A lysine on one of the target's helices sat in the middle of this site, with a loop tryptophan and several acidic side chains nearby. The target was a Bacillota protein containing a phosphotransferase system EIIB type 2/3 domain, and the binder was a nanobody. All structures were model-generated, and every effect on binding was predicted from them rather than measured.

Target sequence: MKKQYFIFVCCGAGKLTSYMAAEGLKSGLKERGWDVKKQIKIEHGLINDVPRYSDKIDILVSSTNYTRKHAFPVVNGIAFVMQNEEDEIKCIDEVEAYLKEIIEKENS

Starting nanobody: QVKLEESGGGSVQTGGSLRLTCAASGRTFSLYDMGWFRQAPGKEREFVSGINWNGGVTGYADSVKGRFTISRDNAKNTVDLQMNSLKPEDTAIYYCAAGTFSRRSKLEERYQYWGQGTQVTVSS

The two are predicted to dock like this:
């Protein structure tokens, strides 16, 4: 099995909103056939926690701007905070596209 | 860039079966989710069935559940739609599409590449 992919989910406001966004992303990826227990690890926290995980993060999902130097893609997660279903679907689409891109590069 | 070509359409009587095949060309076919749509005369094009990139998740319009089965073969770059127990209301042009499949959003705008369609006609 290839490595477990690490997604960190953060919001600027608080741990409850980042938790809710992480749960929404987890549910959306599971619905699309991803194994969110073994294949994908999803953690949540505050934007100030991001530097602690910087070398492990494959994808950052953030509802606020992340302006520090980074090597991982950043997806805007505001849709999970605003509870807009159409925009949540687009966010999950974007995360999934990055996951597929990472997998394609690993297989080449 | 993905190019799609449908085949397997034709005429059958009510209760009959047809198997549609969508042949894809393109290096990244295995990264696309796939869908089947259909358009009957005078109606809007509607979702029929979808399958995710690795084949693990499928979905069906209520009108075809239990009668149609979608499958894909990434080694052959094909997606199939097995259509059983056909009814006159299944008469339509059937289109294969490549894009992003979600059970929660079946909008055709989520699909970037489309075939030219194949006619399916079901007579009583």
């Amino acid at each position: 099995m290839k490595k477990q992919y690490f997604i960190f989910v953060c919001c600027g406001a608080g741990k409850l909103t980042s938790y809710m966004a992480a749960e929404g992303l987890k549910s959306g990826l599971k619905e699309r056939g991803w194994d969110v227990k073994k294949q994908i690890k999803i953690e949540h926290g505050l934007i100030n926690d991001v530097p602690r995980y910087s070398d492990k993060i494959d994808i950052l999902v953030s509802s606020t701007n992340y302006t520090r130097k980074h090597a991982f893609p950043v997806v805007n997660g505001i849709a999970f905070v605003m509870q807009n279903e159409e925009d949540e679907i687009k966010c999950i689409d974007e995360v999934e596209a990055y996951l597929k891109e990472i997998i394609e590069k690993e297989n080449s | 860039q993905v190019k799609l070509e449908e085949s397997g359409g034709g005429s059958v009587q009510t209760g009959g079966s047809l198997r549609l095949t969508c042949a894809a060309s393109g290096r990244t076919f295995s990264l696309y989710d796939m869908g089947w749509f259909r358009q009957a005369p005078g109606k809007e094009r509607e979702f029929v069935s979808g399958i995710n990139w690795n084949g693990g998740v499928t979905g069906y319009a209520d009108s075809v559940k239990g009668r149609f089965t979608i499958s894909r073969d990434n080694a052959k770059n094909t997606v199939d739609l097995q259509m059983n127990s056909l009814k006159p209301e299944d008469t339509a042009i059937y289109y294969c599409a490549a894009g992003t499949f979600s059970r929660r959003s079946k909008l055709e705008e989520r699909y970037q590449y489309w075939g030219q369609g194949t006619q399916v006609t079901v007579s009583s």

Residues are numbered sequentially along each chain, not by an antibody scheme. The lysine, target K100, met binder L31, D33 and W53, while CDR3 reached target E31, I89 and D93. Each mutant carried one swap in the binder and was compared with the baseline, the best design up to that point.

V57D put an acid in CDR2 where valine had rested against target R32. The mutant was a far poorer predicted binder and could not be placed reliably on the target. Although aspartate might pair with an arginine, the nonpolar contact was probably worth more here.

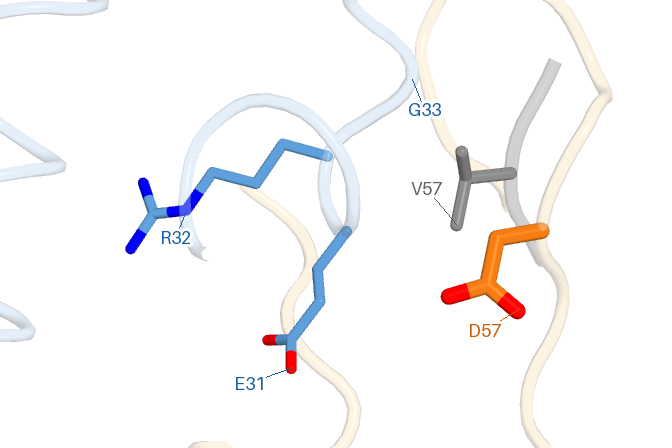
V57D beside target E31, R32 and G33, with the old side chain gray, the new one orange and target residues blue. Only one of the repeated predictions is pictured each time, with dashes for its possible hydrogen bonds; the text goes by what most predictions agree on, which may be fewer bonds.

Y32R replaced a CDR1 tyrosine that had no consistent contact with the target. Predicted affinity was higher, and the mutant became the baseline. The arginine made no consistent contact either, and binder R104 stopped packing against target E31. The contacts did not explain the gain, though added positive charge might suit this acidic surface.

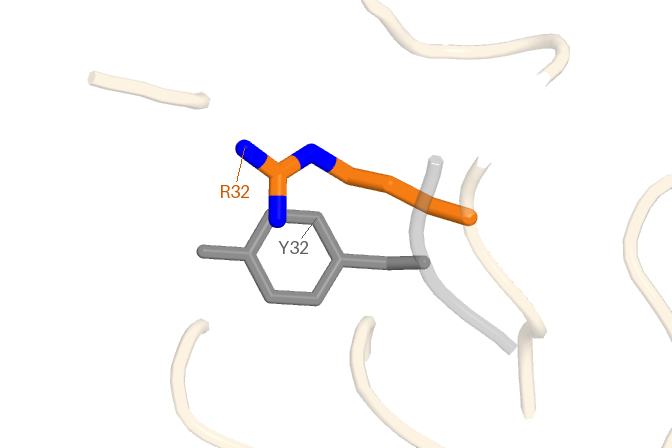
Y32R, with no target residue close enough to be drawn.

W53F changed the CDR2 aromatic that lay against target W34 and K100. The swap was predicted to strengthen binding and was carried forward with Y32R. Phenylalanine kept both partners, so a smaller, wholly nonpolar ring may have fitted more comfortably between the tryptophan and the lysine's hydrocarbon chain.

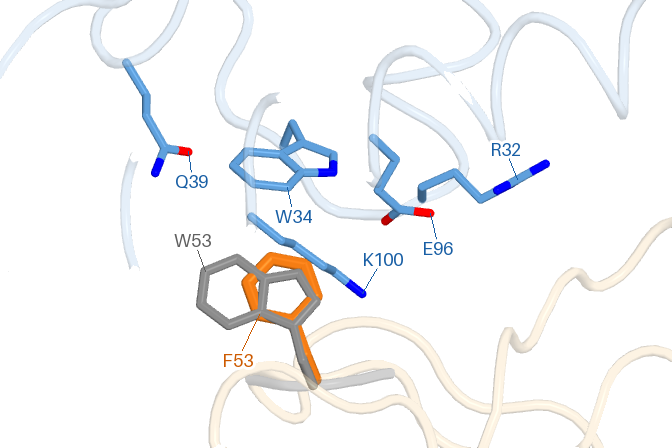
W53F among target R32, W34, Q39, E96 and K100.

L31V shortened a CDR1 leucine that touched target K100, I103 and E104 and hydrogen-bonded to K100 through its backbone. This was predicted to be strongly deleterious, and no trustworthy pose emerged. Valine branches closer to the backbone and probably could not fill the same space.

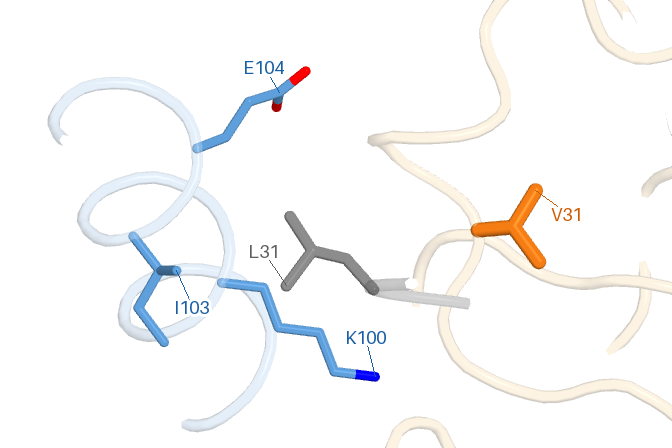
L31V, overlaid on the earlier design's pose, near target K100, I103 and E104.

Binder D33 formed a salt bridge with target K100 while lying near the like-charged E96, and D33P exchanged it for proline. Predicted affinity was much lower, with no dependable binding mode. Losing the carboxylate that met K100 was the likely cost, perhaps compounded by backbone strain.

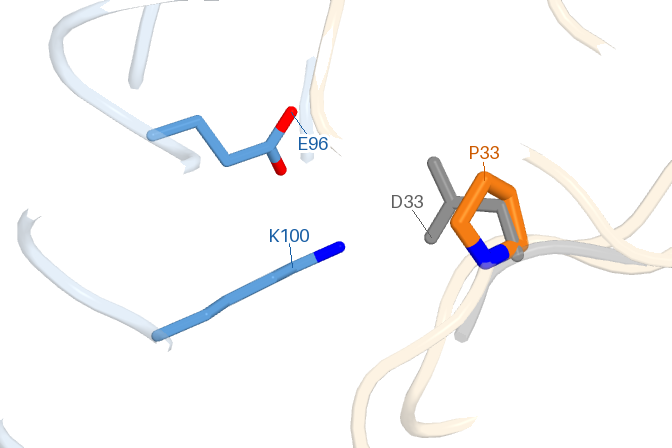
D33P, overlaid on the earlier design's pose, near target E96 and K100.

S105R placed a long, basic side chain in CDR3 where serine had only grazed target I89. It was predicted to destabilize the complex severely, and the pose was uncertain. There may have been too little room for arginine next to the isoleucine.

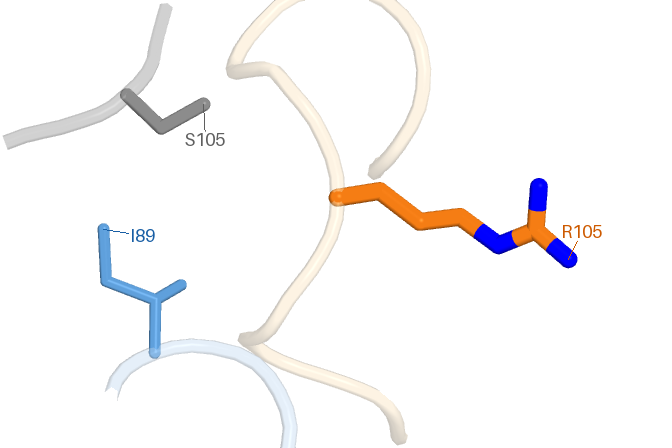
S105R, overlaid on the earlier design's pose, beside target I89.

S105Y substituted an aromatic for the same serine at the edge of target I89. This mutant was also a much poorer predicted binder, even though tyrosine lay against I89 and hydrogen-bonded to target E85. Those contacts did not account for the loss, but both results suggested that bulk here disturbed the fit of CDR3.

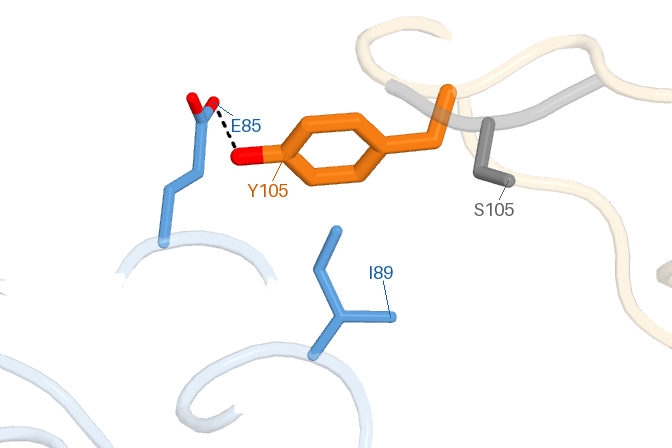
S105Y with target E85 and I89.

D33E kept the charge of the aspartate paired with target K100 and added a methylene. The swap was predicted to weaken binding sharply and left no reliable pose. Charge alone seemed insufficient: the longer side chain may have overshot K100 or approached target E96 too closely.

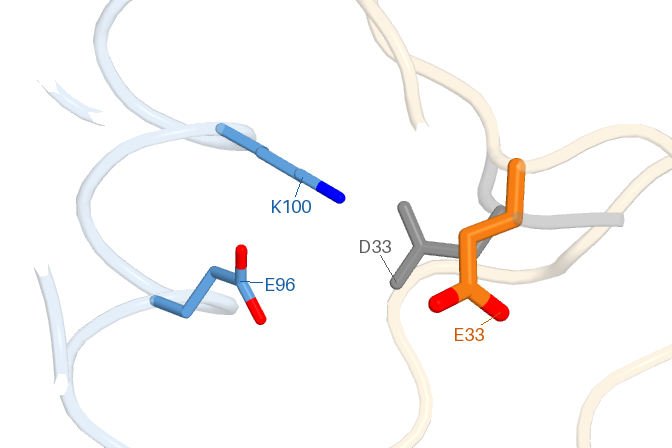
D33E near target E96 and K100.

T28S removed a methyl group from the CDR1 threonine touching target E104. It was predicted to be beneficial and joined Y32R and W53F in the baseline. Serine stayed against E104 and now hydrogen-bonded to it, while binder N54 gained a hydrogen bond to the backbone of target G33. The unbranched side chain probably oriented its hydroxyl more freely.

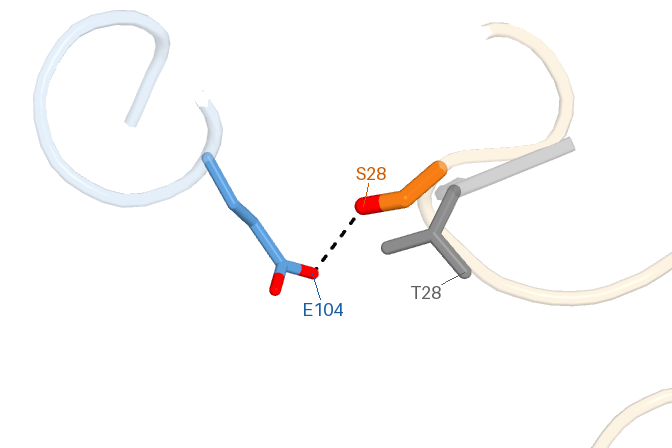
T28S beside target E104.

S102T added a methyl group to a CDR3 serine that brushed target R32. Predicted affinity was lower, and the serine stayed. Threonine made fuller contact with that arginine, so more contact was no guarantee of improvement; its branch may have crowded the loop.

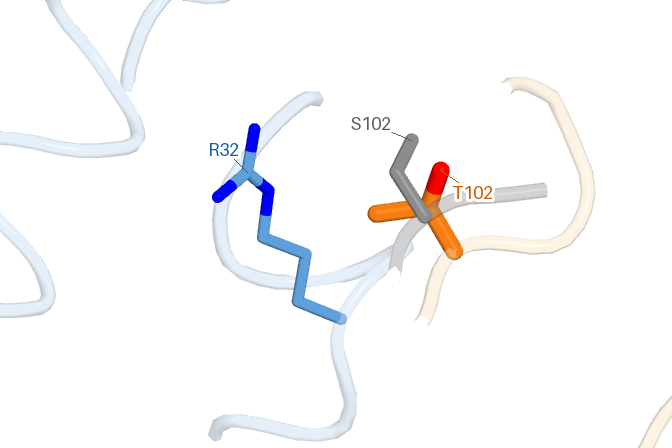
S102T beside target R32.

F53A removed the ring lying against target W34 and K100. The complex was predicted to be greatly destabilized, and its arrangement became uncertain. Alanine presumably left a gap that both tryptophan and phenylalanine had filled.

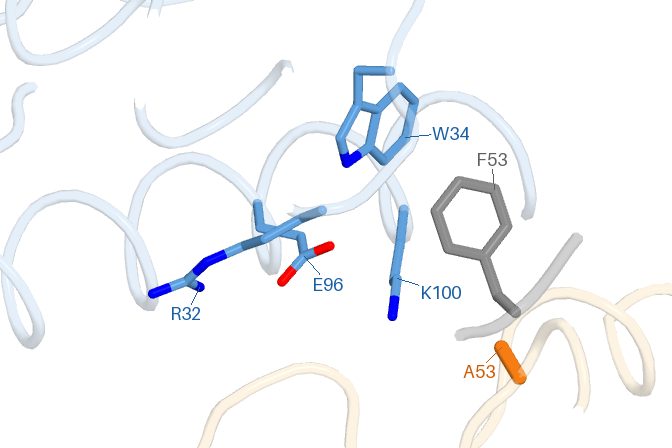
F53A among target R32, W34, E96 and K100.

N54D turned the CDR2 asparagine hydrogen-bonded to the backbone of target G33 into an acid. The result was a far poorer predicted binder without a credible pose. An amide can donate a hydrogen bond to a backbone carbonyl and a carboxylate cannot, which may explain the drop.

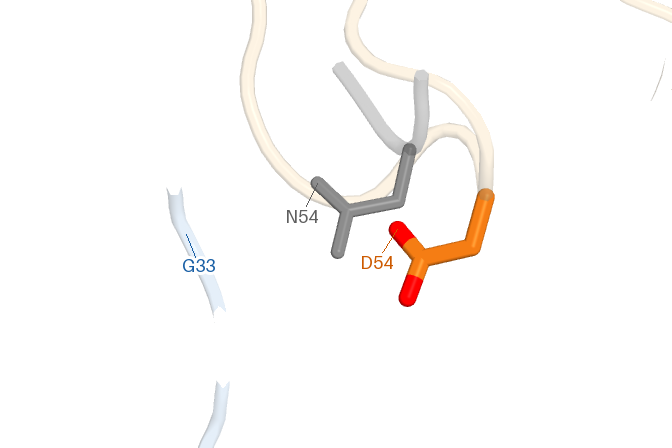
N54D beside target G33.

F101L replaced a CDR3 phenylalanine that made only glancing contact with target R32. It was predicted to be highly deleterious, and the nanobody could not be positioned with confidence. So slight a contact hardly explained this; the ring may have supported the binding loops themselves.

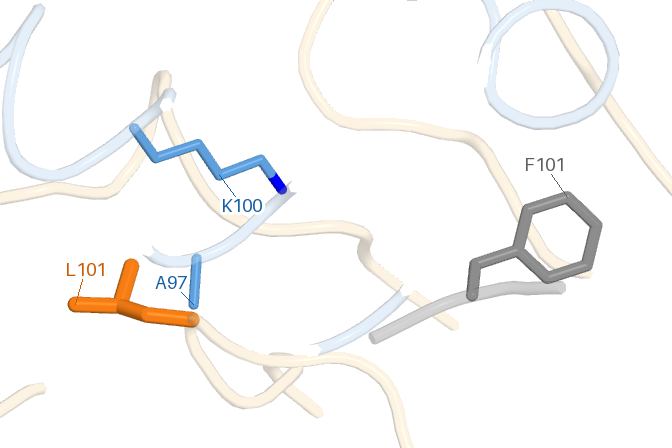
F101L, overlaid on the earlier design's pose, near target A97 and K100.

L31H introduced a polar ring where leucine nestled against target K100, I103 and E104. Predicted affinity fell steeply, and no pose was well supported. Flat, polar histidine was probably a poor match for a surface formed by isoleucine and the hydrocarbon parts of charged side chains.

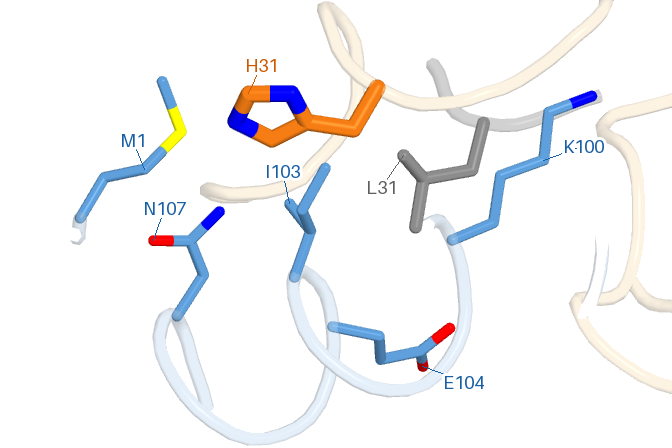
L31H with target M1, K100, I103, E104 and N107.

R27F exchanged a CDR1 arginine that lightly touched target E104 for an aromatic. The swap was predicted to be about neutral and was not kept. Phenylalanine found no lasting partner, and packing was lost between binder S28 and target E104 and between binder L31 and target K100. The arginine's charge apparently contributed little.

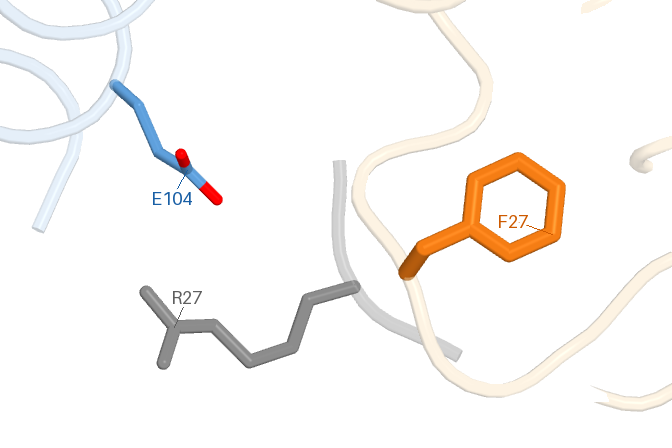
R27F near target E104.

R110N removed a CDR3 arginine that formed a salt bridge with target D93 while sitting close to target R32. This was predicted to weaken binding greatly. Asparagine held no stable contact, and binder L31 no longer packed against target K100. The salt bridge probably outweighed any repulsion between the arginines and helped seat the whole nanobody.

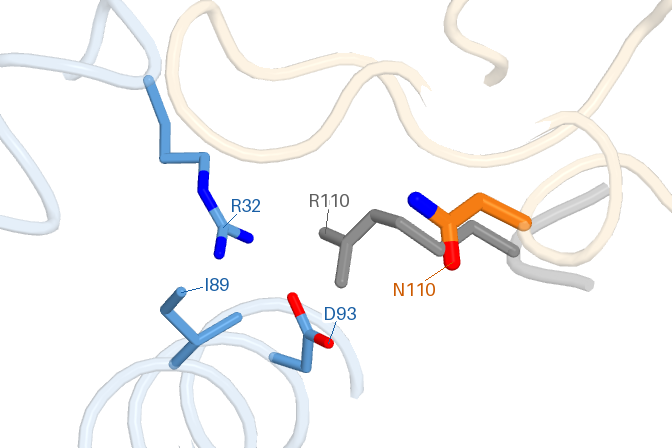
R110N near target R32, I89 and D93.

L31I substituted an isomer for the leucine against target K100, I103 and E104. The mutant was a much poorer predicted binder, with no convincing pose. Since size and hydrophobicity were preserved, the position of the branch seemed to matter, as it may have for valine.

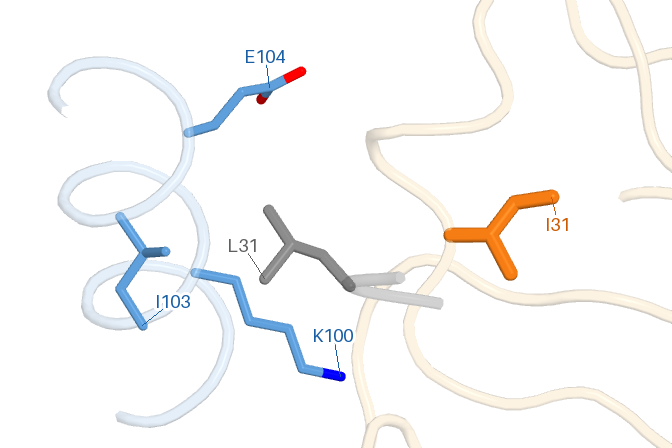
L31I, overlaid on the earlier design's pose, near target K100, I103 and E104.

L31P put proline in place of that leucine, whose backbone also hydrogen-bonded to target K100. It was predicted to destabilize the complex heavily, and the binding mode was unresolved. Like the other replacements, proline lacked leucine's shape, and it may also have distorted the backbone.

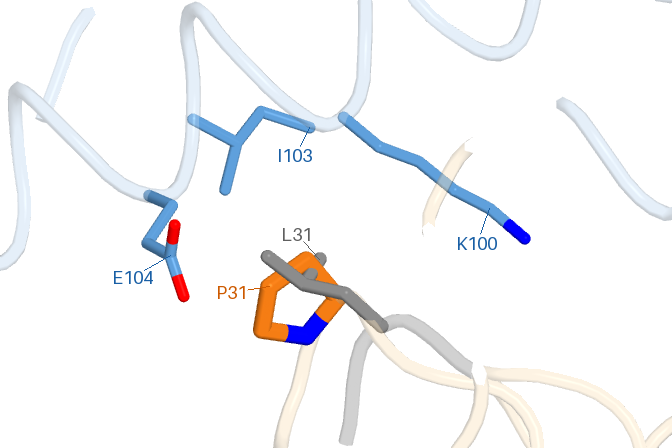
L31P near target K100, I103 and E104.

F53Y added a hydroxyl to the ring contacting target W34 and K100. Predicted affinity was far lower, and no reliable pose was found. Because the larger tryptophan had been tolerated, volume alone was an unlikely cause; a polar group at the ring's tip may have lacked room or a partner.

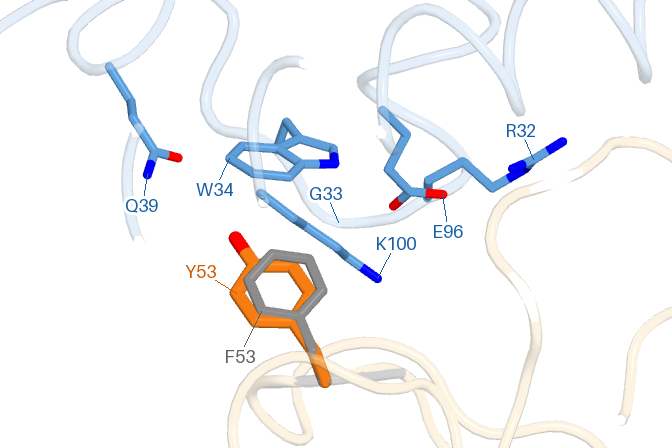
F53Y, overlaid on the earlier design's pose, among target R32, G33, W34, Q39, E96 and K100.

The best design was T28S+Y32R+W53F, a far better predicted binder than the starting nanobody, with a confidently modelled interface.

Final nanobody: QVKLEESGGGSVQTGGSLRLTCAASGRSFSLRDMGWFRQAPGKEREFVSGINFNGGVTGYADSVKGRFTISRDNAKNTVDLQMNSLKPEDTAIYYCAAGTFSRRSKLEERYQYWGQGTQVTVSS

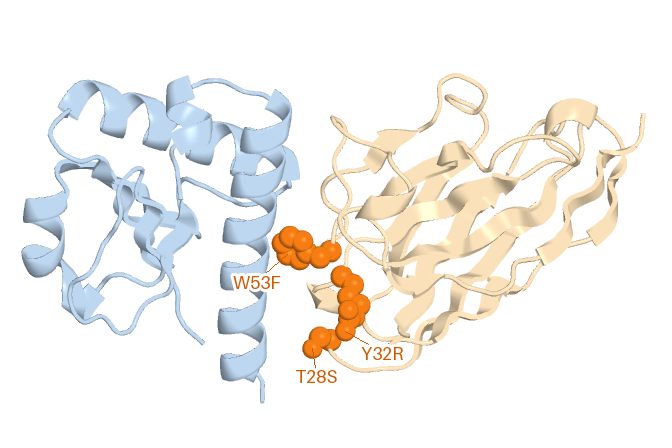
The final complex, with the target pale blue, the binder pale orange and the side chains that differ from the start as orange spheres.

The predictions favored a binder that surrounded target K100 with closely fitted side chains: leucine at binder position 31, also reaching target I103 and E104; aspartate at 33 for the salt bridge; and phenylalanine at 53 against target W34. Around that core, they favored serine at 28 to hydrogen-bond with target E104, asparagine at 54 for the backbone of target G33, and arginine at 110 for target D93. Binder N52 bonded to the backbone of target R32, and binder R104 formed salt bridges with target E31 and E85 in the final model, but neither was varied. Arginine at binder position 32 and phenylalanine at 101 were preferred despite little or no direct contact.

The predictions disfavored aspartate at binder positions 54 and 57, anything larger than serine among the residues tried at 102 and 105, and loss of the ring at 53. Even conservative swaps in the core, L31I, D33E and F53Y, carried large predicted penalties, suggesting that this target required the exact shape of a side chain as well as its chemistry.